Biochemist: A proline set in a helix marks this site on the target, a KTSC domain-containing protein from Bacteroidota.

The target sequence is: MQLYSENAKGGVHLYETGDDYIIVRFHNASYDYKFTYDSAGPVAVEVMKKMAQLRKGLSTYISTQVKEKFASKTPVKGEDKTNFMNIKFE

The starting minibinder is: PLAAVRRFRDQQTREVLIFVKKAVLIMSKEEFLRVIRRVERWLFDQVEKHAPPAYREHYKEATREVFAEVLRVVHRDYAAKAAAAGQ

Predicted starting complex, target first:
Amino acid sequence: MQLYSENAKGGVHLYETGDDYIIVRFHNASYDYKFTYDSAGPVAVEVMKKMAQLRKGLSTYISTQVKEKFASKTPVKGEDKTNFMNIKFE
Amino acid sequence: PLAAVRRFRDQQTREVLIFVKKAVLIMSKEEFLRVIRRVERWLFDQVEKHAPPAYREHYKEATREVFAEVLRVVHRDYAAKAAAAGQ
Repeated sequence: MQLYSENAKGGVHLYETGDDYIIVRFHNASYDYKFTYDSAGPVAVEVMKKMAQLRKGLSTYISTQVKEKFASKTPVKGEDKTNFMNIKFE
Repeated sequence: PLAAVRRFRDQQTREVLIFVKKAVLIMSKEEFLRVIRRVERWLFDQVEKHAPPAYREHYKEATREVFAEVLRVVHRDYAAKAAAAGQ
């Protein structure tokens, strides 16, 4: 895993990326959190991967966009749990 | 059902174009194109696995249309960025 920040109180400590995923470890966490294209949508994952590379904005993005989006989705008609792309097959 | 395919196309186009706006601020064009090709492969895979079989080819065509429009916008927006920045 790569270092994100040593000094982020309650924020991201370490990260690892692959083609369709990012894994993050928070300073105060005993577990790694894996976000995939399937679980969070490709847009969220790719933004997180870039923010990790830049060492800027990742903790805030997860707490405000990825977690909040997952818990309180805002699809076109108000209901999508899993992605920014709001994919529905009818 | 064809109305649903059109809604899918328009919705995915909107979502990916929002991503383009963010990407222009934080990624090079080459980097973003690699990313968008991964996203495209993923969406085709989702269509293959989950679209109603009777309309799967319609959804595949709609997916092609999404990324054709997105690529036009990517080329336009990154060209405007390069002109402004003097890279």

Structural biologist: However believable they seem, the structures and binding effects here are all computed, not measured.

Biochemist: Would I regret ordering a binder with serine in place of Pro1 and methionine in place of Gln46?

Structural biologist: Not really; predicted binding is about the same. Position 1 has no steady contact either way, and methionine, like glutamine, only grazes target Asp38. The starting design remains our reference.

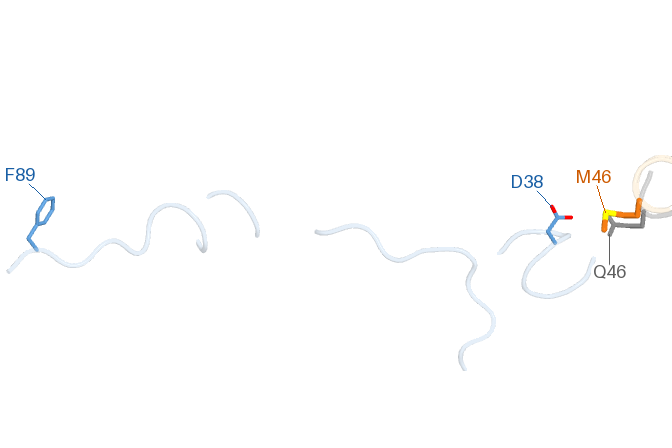
Methionine in place of binder Gln46, with target Asp38 and Phe89; close-ups show the old side chain gray, the new one orange and target residues blue. Throughout, dashed lines are the polar contacts of just the one model drawn; the text follows the consensus of the predictions, so the two can differ.

Biochemist: Should I expect isoleucine in place of Lys22 to leave binding intact, or change it?

Structural biologist: Change it, for the better, in the prediction. Lysine only brushes target Val47 and Tyr61, whereas isoleucine rests against Val47, probably a better match for that nonpolar surface. The pose shifts, and binder Arg38 loses its hydrogen bond to the backbone of target Asp19. This variant becomes the reference.

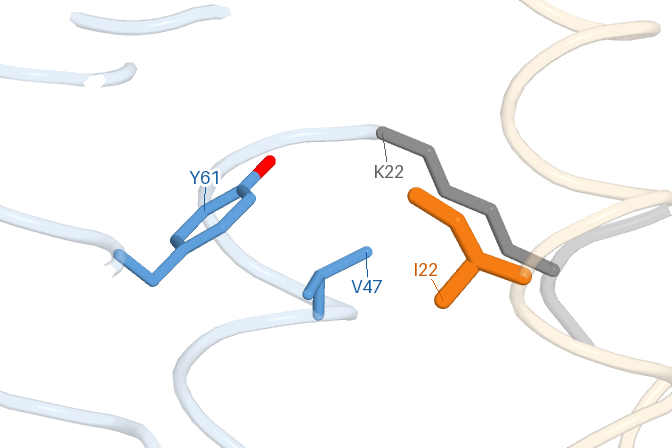
Isoleucine in place of binder Lys22, with target Val47 and Tyr61.

Biochemist: Suppose someone put arginine in place of Ile18 and aspartate in place of Phe19. Would that be an upgrade?

Structural biologist: Yes, a predicted upgrade. Phenylalanine lies against target Val43, Glu46 and Val47; aspartate keeps both valines and adds packing and a hydrogen bond with target Tyr61. Arginine, replacing a residue with no steady contact, sits near the like charge of target Lys69.

The pose shifts: binder Ile22 moves from target Val47 to Tyr61, binder Val16 and Ile26 reach target Val43 and Met51 respectively, and binder Arg38 leaves target Asp19 and Tyr37. The new hydrogen bond may help, but neither substitution can be credited alone. Both enter the reference.

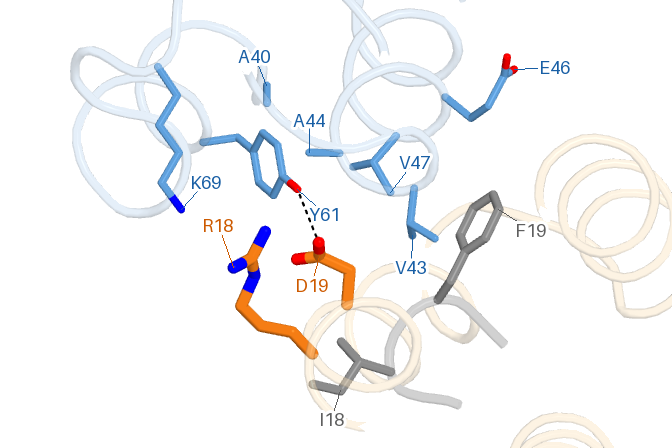
Arginine and aspartate in place of binder Ile18 and Phe19, with target Val43, Val47, Tyr61 and Lys69.

Biochemist: Is glutamine in place of Trp42 something I'd regret ordering?

Structural biologist: Probably; predicted binding gets far worse. Tryptophan spans target Tyr37, Asp38 and Pro42, while glutamine keeps only Tyr37. Binder Val16 and Val39 also lose target Val43. A slim polar side chain apparently cannot stand in for the broad ring.

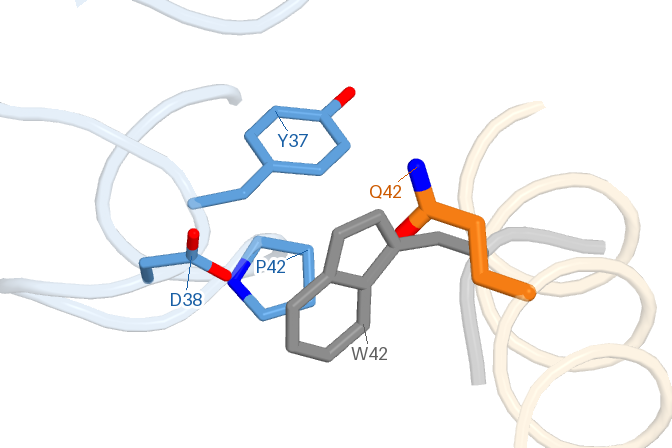
Glutamine in place of binder Trp42, with target Tyr37, Asp38 and Pro42.

Biochemist: Would valine in place of Glu31 leave binding intact, or change it?

Structural biologist: Leave it intact, as modelled. The salt bridge to target Lys50 goes and valine finds no steady partner, so that bridge seems dispensable. The reference keeps glutamate.

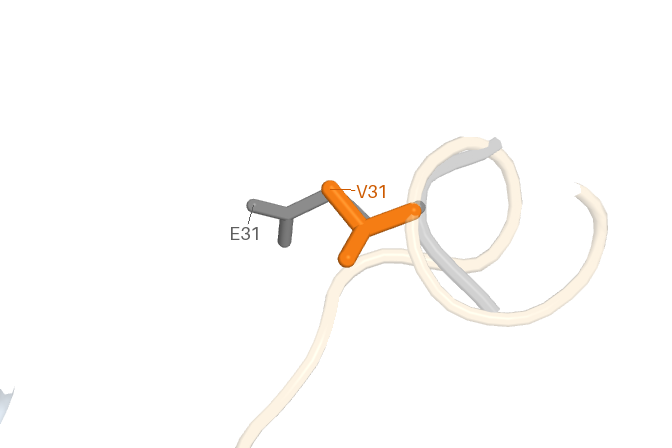
Valine in place of binder Glu31, with the old binder laid onto the new pose.

Biochemist: Suppose someone put tryptophan in place of the binder's Asp19. An upgrade?

Structural biologist: No, a large predicted downgrade. Tryptophan keeps target Val43 but loses Val47 and Tyr61, hydrogen bond included, and binder Ile22 slips from target Tyr61 back to Val47. The ring may be too bulky for this spot.

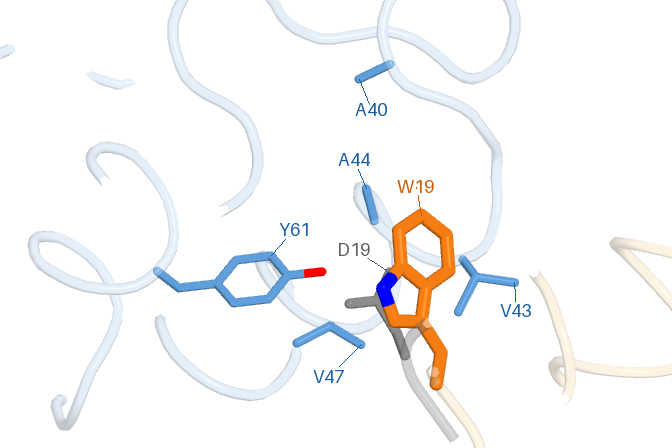
Tryptophan in place of binder Asp19, with target Val43, Val47 and Tyr61.

Biochemist: Would I regret ordering leucine in place of Glu31?

Structural biologist: Not really; computed binding is essentially unchanged. Leucine leans on target Lys50 instead of pairing with its charge, as lysine's long hydrocarbon stem allows. The reference stays.

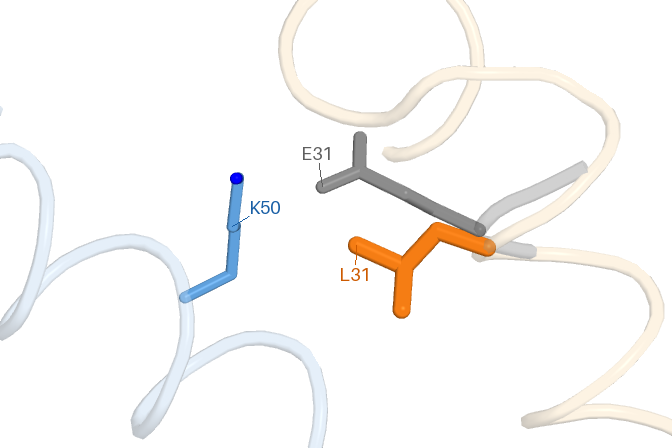
Leucine in place of binder Glu31, with target Lys50.

Biochemist: Should I expect aspartate in place of Glu31 to preserve binding, or change it?

Structural biologist: Change it, and much for the worse, by prediction. Aspartate is one carbon shorter yet still forms the salt bridge with target Lys50, so the contacts don't explain the drop.

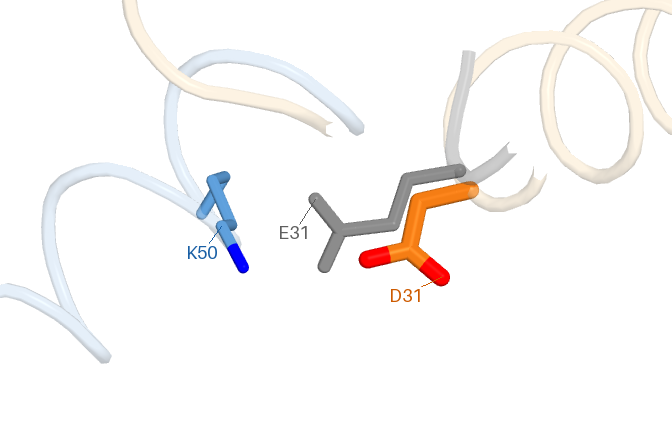
Aspartate in place of binder Glu31, with target Lys50.

Biochemist: Would histidine in place of Val35 be an upgrade?

Structural biologist: No, a steep downgrade in predicted binding. Valine nestles against target Glu46, while the histidine variant has no reliable placement on the target. Space may be tight there, but I have no new contacts to judge from.

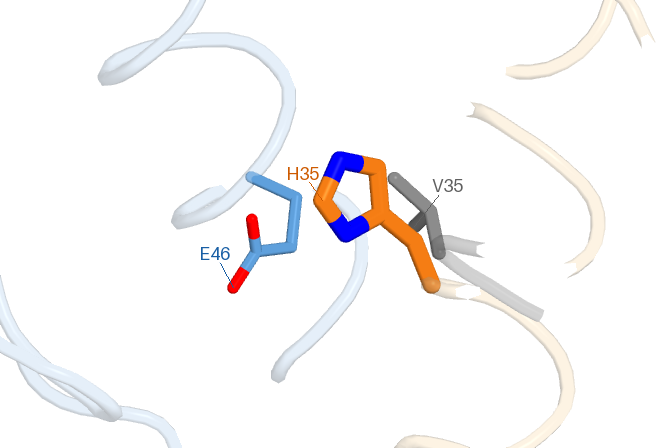
Histidine in place of binder Val35, with target Glu46.

Biochemist: Is valine in place of Phe32 an order I'd regret?

Structural biologist: Probably; modelled binding gets worse. Neither residue steadily touches the target. Elsewhere, binder Asp19 loses its packing against target Tyr61, while binder Val20 and Ile22 pick up target Val43 and Gln65 respectively. Phenylalanine may help hold the binder's helices in position.

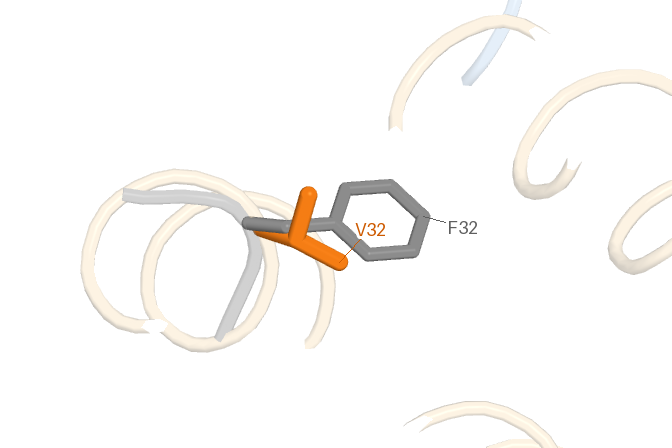
Valine in place of binder Phe32, with the old binder laid onto the new pose.

Biochemist: Does tyrosine in place of Phe67 leave binding intact, or change it?

Structural biologist: It is predicted to leave it intact. This position on the binder's third helix has no lasting target contact, with or without the added hydroxyl. The reference keeps phenylalanine.

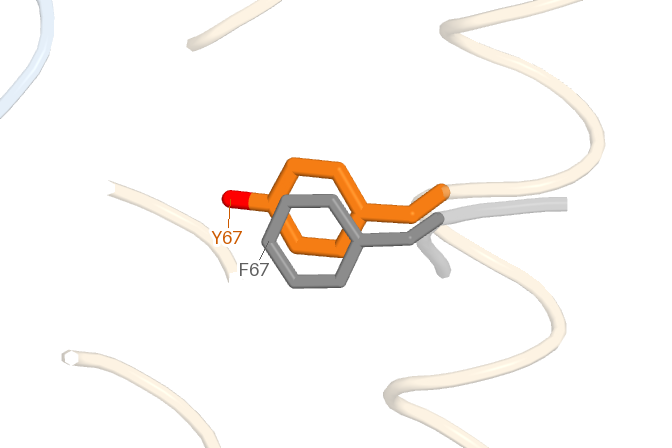
Tyrosine in place of binder Phe67.

Biochemist: Suppose someone put tryptophan in place of Glu31. Would that improve binding?

Structural biologist: No, the prediction is more of a wash. The salt bridge to target Lys50 disappears again, and the large ring settles on nothing in the target. The reference stands.

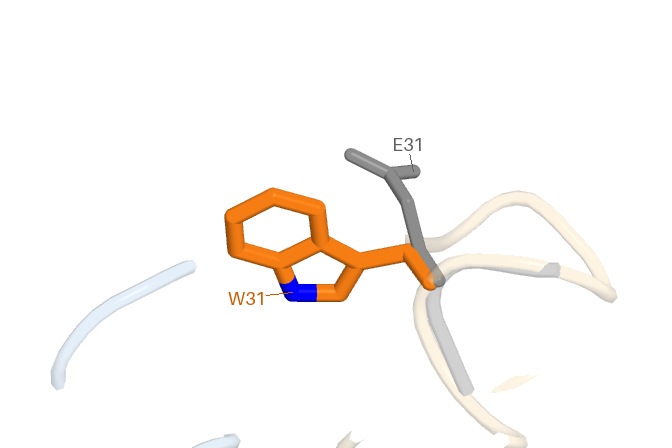
Tryptophan in place of binder Glu31, with the old binder laid onto the new pose.

Biochemist: Would I regret tyrosine in place of the binder's Asp19?

Structural biologist: Probably; expected binding gets worse. Tyrosine touches target Val43, Ala44 and Tyr61, but gives up Val47 and the hydrogen bond to Tyr61. As with tryptophan, this suggests a small hydrogen-bond acceptor fits better than an aromatic ring.

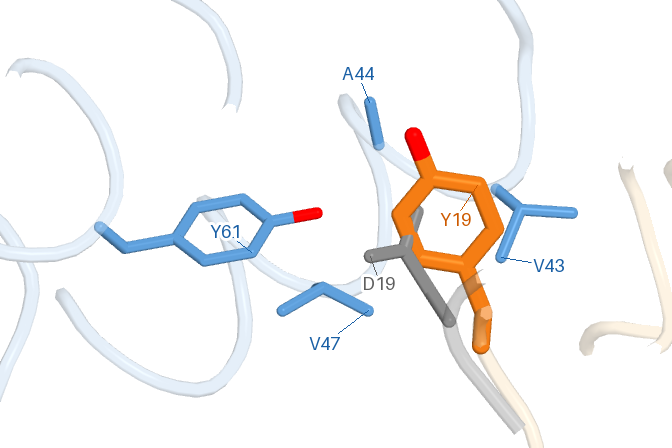
Tyrosine in place of binder Asp19, with target Val43, Ala44, Val47 and Tyr61.

Biochemist: Should I expect methionine in place of Arg18 to leave binding intact, or alter it?

Structural biologist: Leave it intact, as computed. Methionine removes the like-charge pairing with target Lys69 and just skims target Gln65. Arginine stays in the reference but seems unnecessary, which hints that binder Asp19 supplies the earlier joint gain.

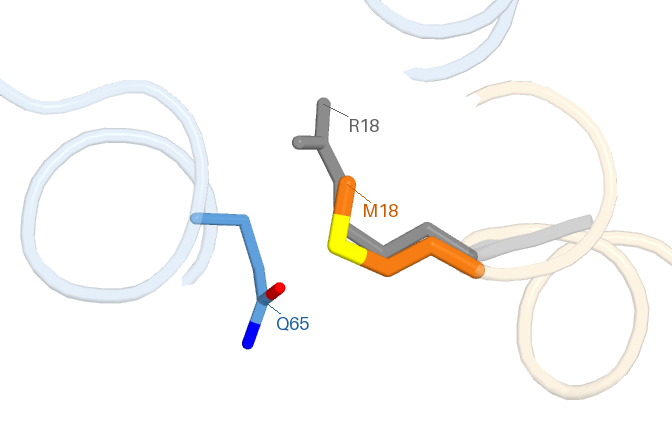
Methionine in place of binder Arg18, with target Gln65 and the old binder laid onto the new pose.

Biochemist: Suppose someone put glutamine in place of Val35. An upgrade?

Structural biologist: No, a severe predicted downgrade. Where valine sits against target Glu46, glutamine gives no trustworthy pose. Like histidine, it is larger and more polar than valine, and either property could be responsible.

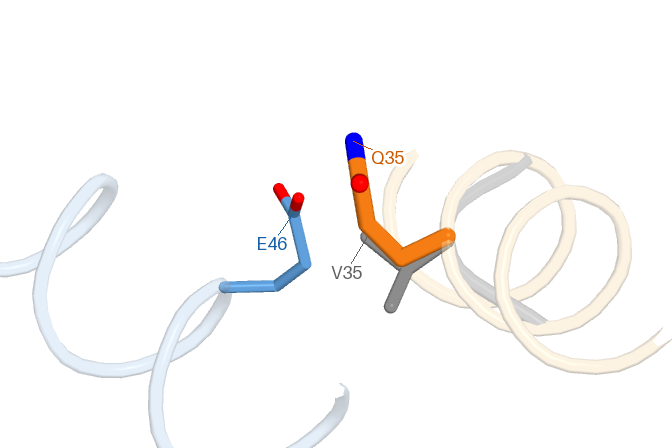
Glutamine in place of binder Val35, with target Glu46 and the variant laid onto the earlier design's pose.

Biochemist: Is lysine in place of Trp42 something I'd regret ordering?

Structural biologist: Probably; predicted binding falls sharply. Lysine keeps target Tyr37 and forms a salt bridge with target Asp19, but abandons Asp38 and Pro42. Among other rearrangements, binder Val16 and Val39 again lose target Val43. A new charge pair seems poor compensation for the ring's coverage.

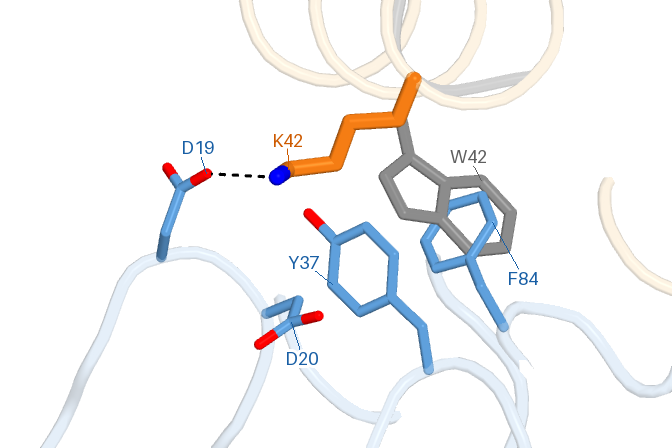
Lysine in place of binder Trp42, with target Asp19 and Tyr37 and the old binder laid onto the new pose.

Biochemist: Would alanine in place of Val39 leave binding intact, or change it?

Structural biologist: Change it, for the better, as modelled. Valine touches target Pro42 and Val43; alanine keeps only Pro42. Binder Phe32 and Val35 now reach target Val43, and binder Arg38 settles against target Tyr37, leaving both its salt bridge with target Glu46 and the like charge of target Lys49. The smaller side chain may let the helix seat more closely. This becomes the reference.

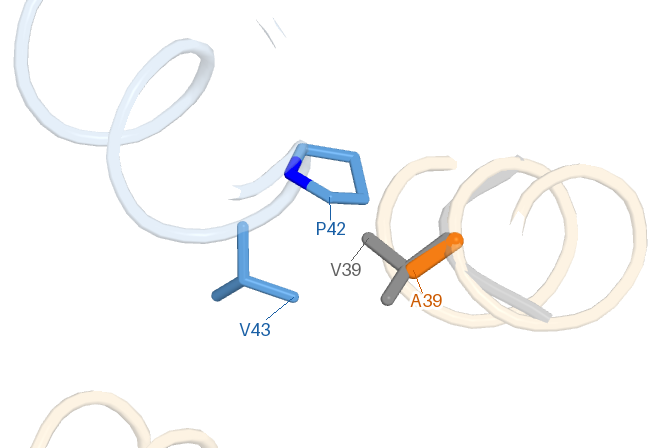
Alanine in place of binder Val39, with target Pro42 and Val43 and the old binder laid onto the new pose.

Biochemist: Suppose someone put tyrosine in place of Ile26. Would that be an upgrade?

Structural biologist: No, more of a wash in predicted binding. Both residues contact target Met51 and Leu54, and tyrosine exchanges target Lys50 for Lys56, apparently an even trade. Isoleucine stays.

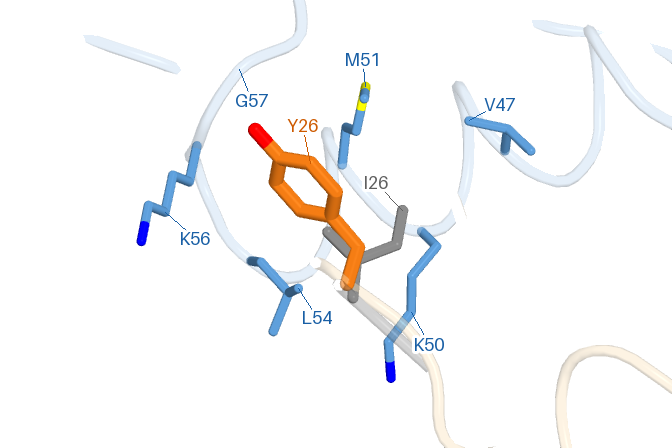
Tyrosine in place of binder Ile26, with target Lys50, Met51, Leu54 and Lys56.

Biochemist: Which design comes out best overall?

Structural biologist: The one carrying Arg18, Asp19, Ile22 and Ala39. It is predicted to bind far better than the start, with a confidently modelled interface.

Its sequence is: PLAAVRRFRDQQTREVLRDVKIAVLIMSKEEFLRVIRRAERWLFDQVEKHAPPAYREHYKEATREVFAEVLRVVHRDYAAKAAAAGQ

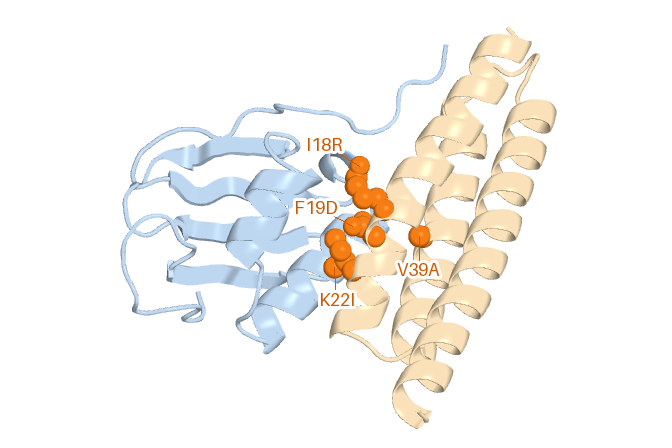
The final complex, with the target pale blue, the binder pale orange and side chains that differ from the start as orange spheres.

Biochemist: So what does this target want from a binder?

Structural biologist: On the binder's first helix, the predictions favor aspartate at 19, hydrogen-bonded to target Tyr61, and nonpolar isoleucine at 22 against the same ring. Either isoleucine or tyrosine at 26 covers target Met51 and Leu54. On the second helix, they favor compact valine at 35, small alanine at 39 against target Pro42, and broad tryptophan at 42 across target Tyr37, Asp38 and Pro42. Binder Phe8, His50 and Tyr59 also gather around target Phe89, though no variant tests them.

Binder positions 18 and 31 are more forgiving, and neither seems to need its charge. The predictions argue against aspartate at 31, aromatic rings at 19, valine at 32, larger polar residues at 35, and flexible polar or charged side chains at 42.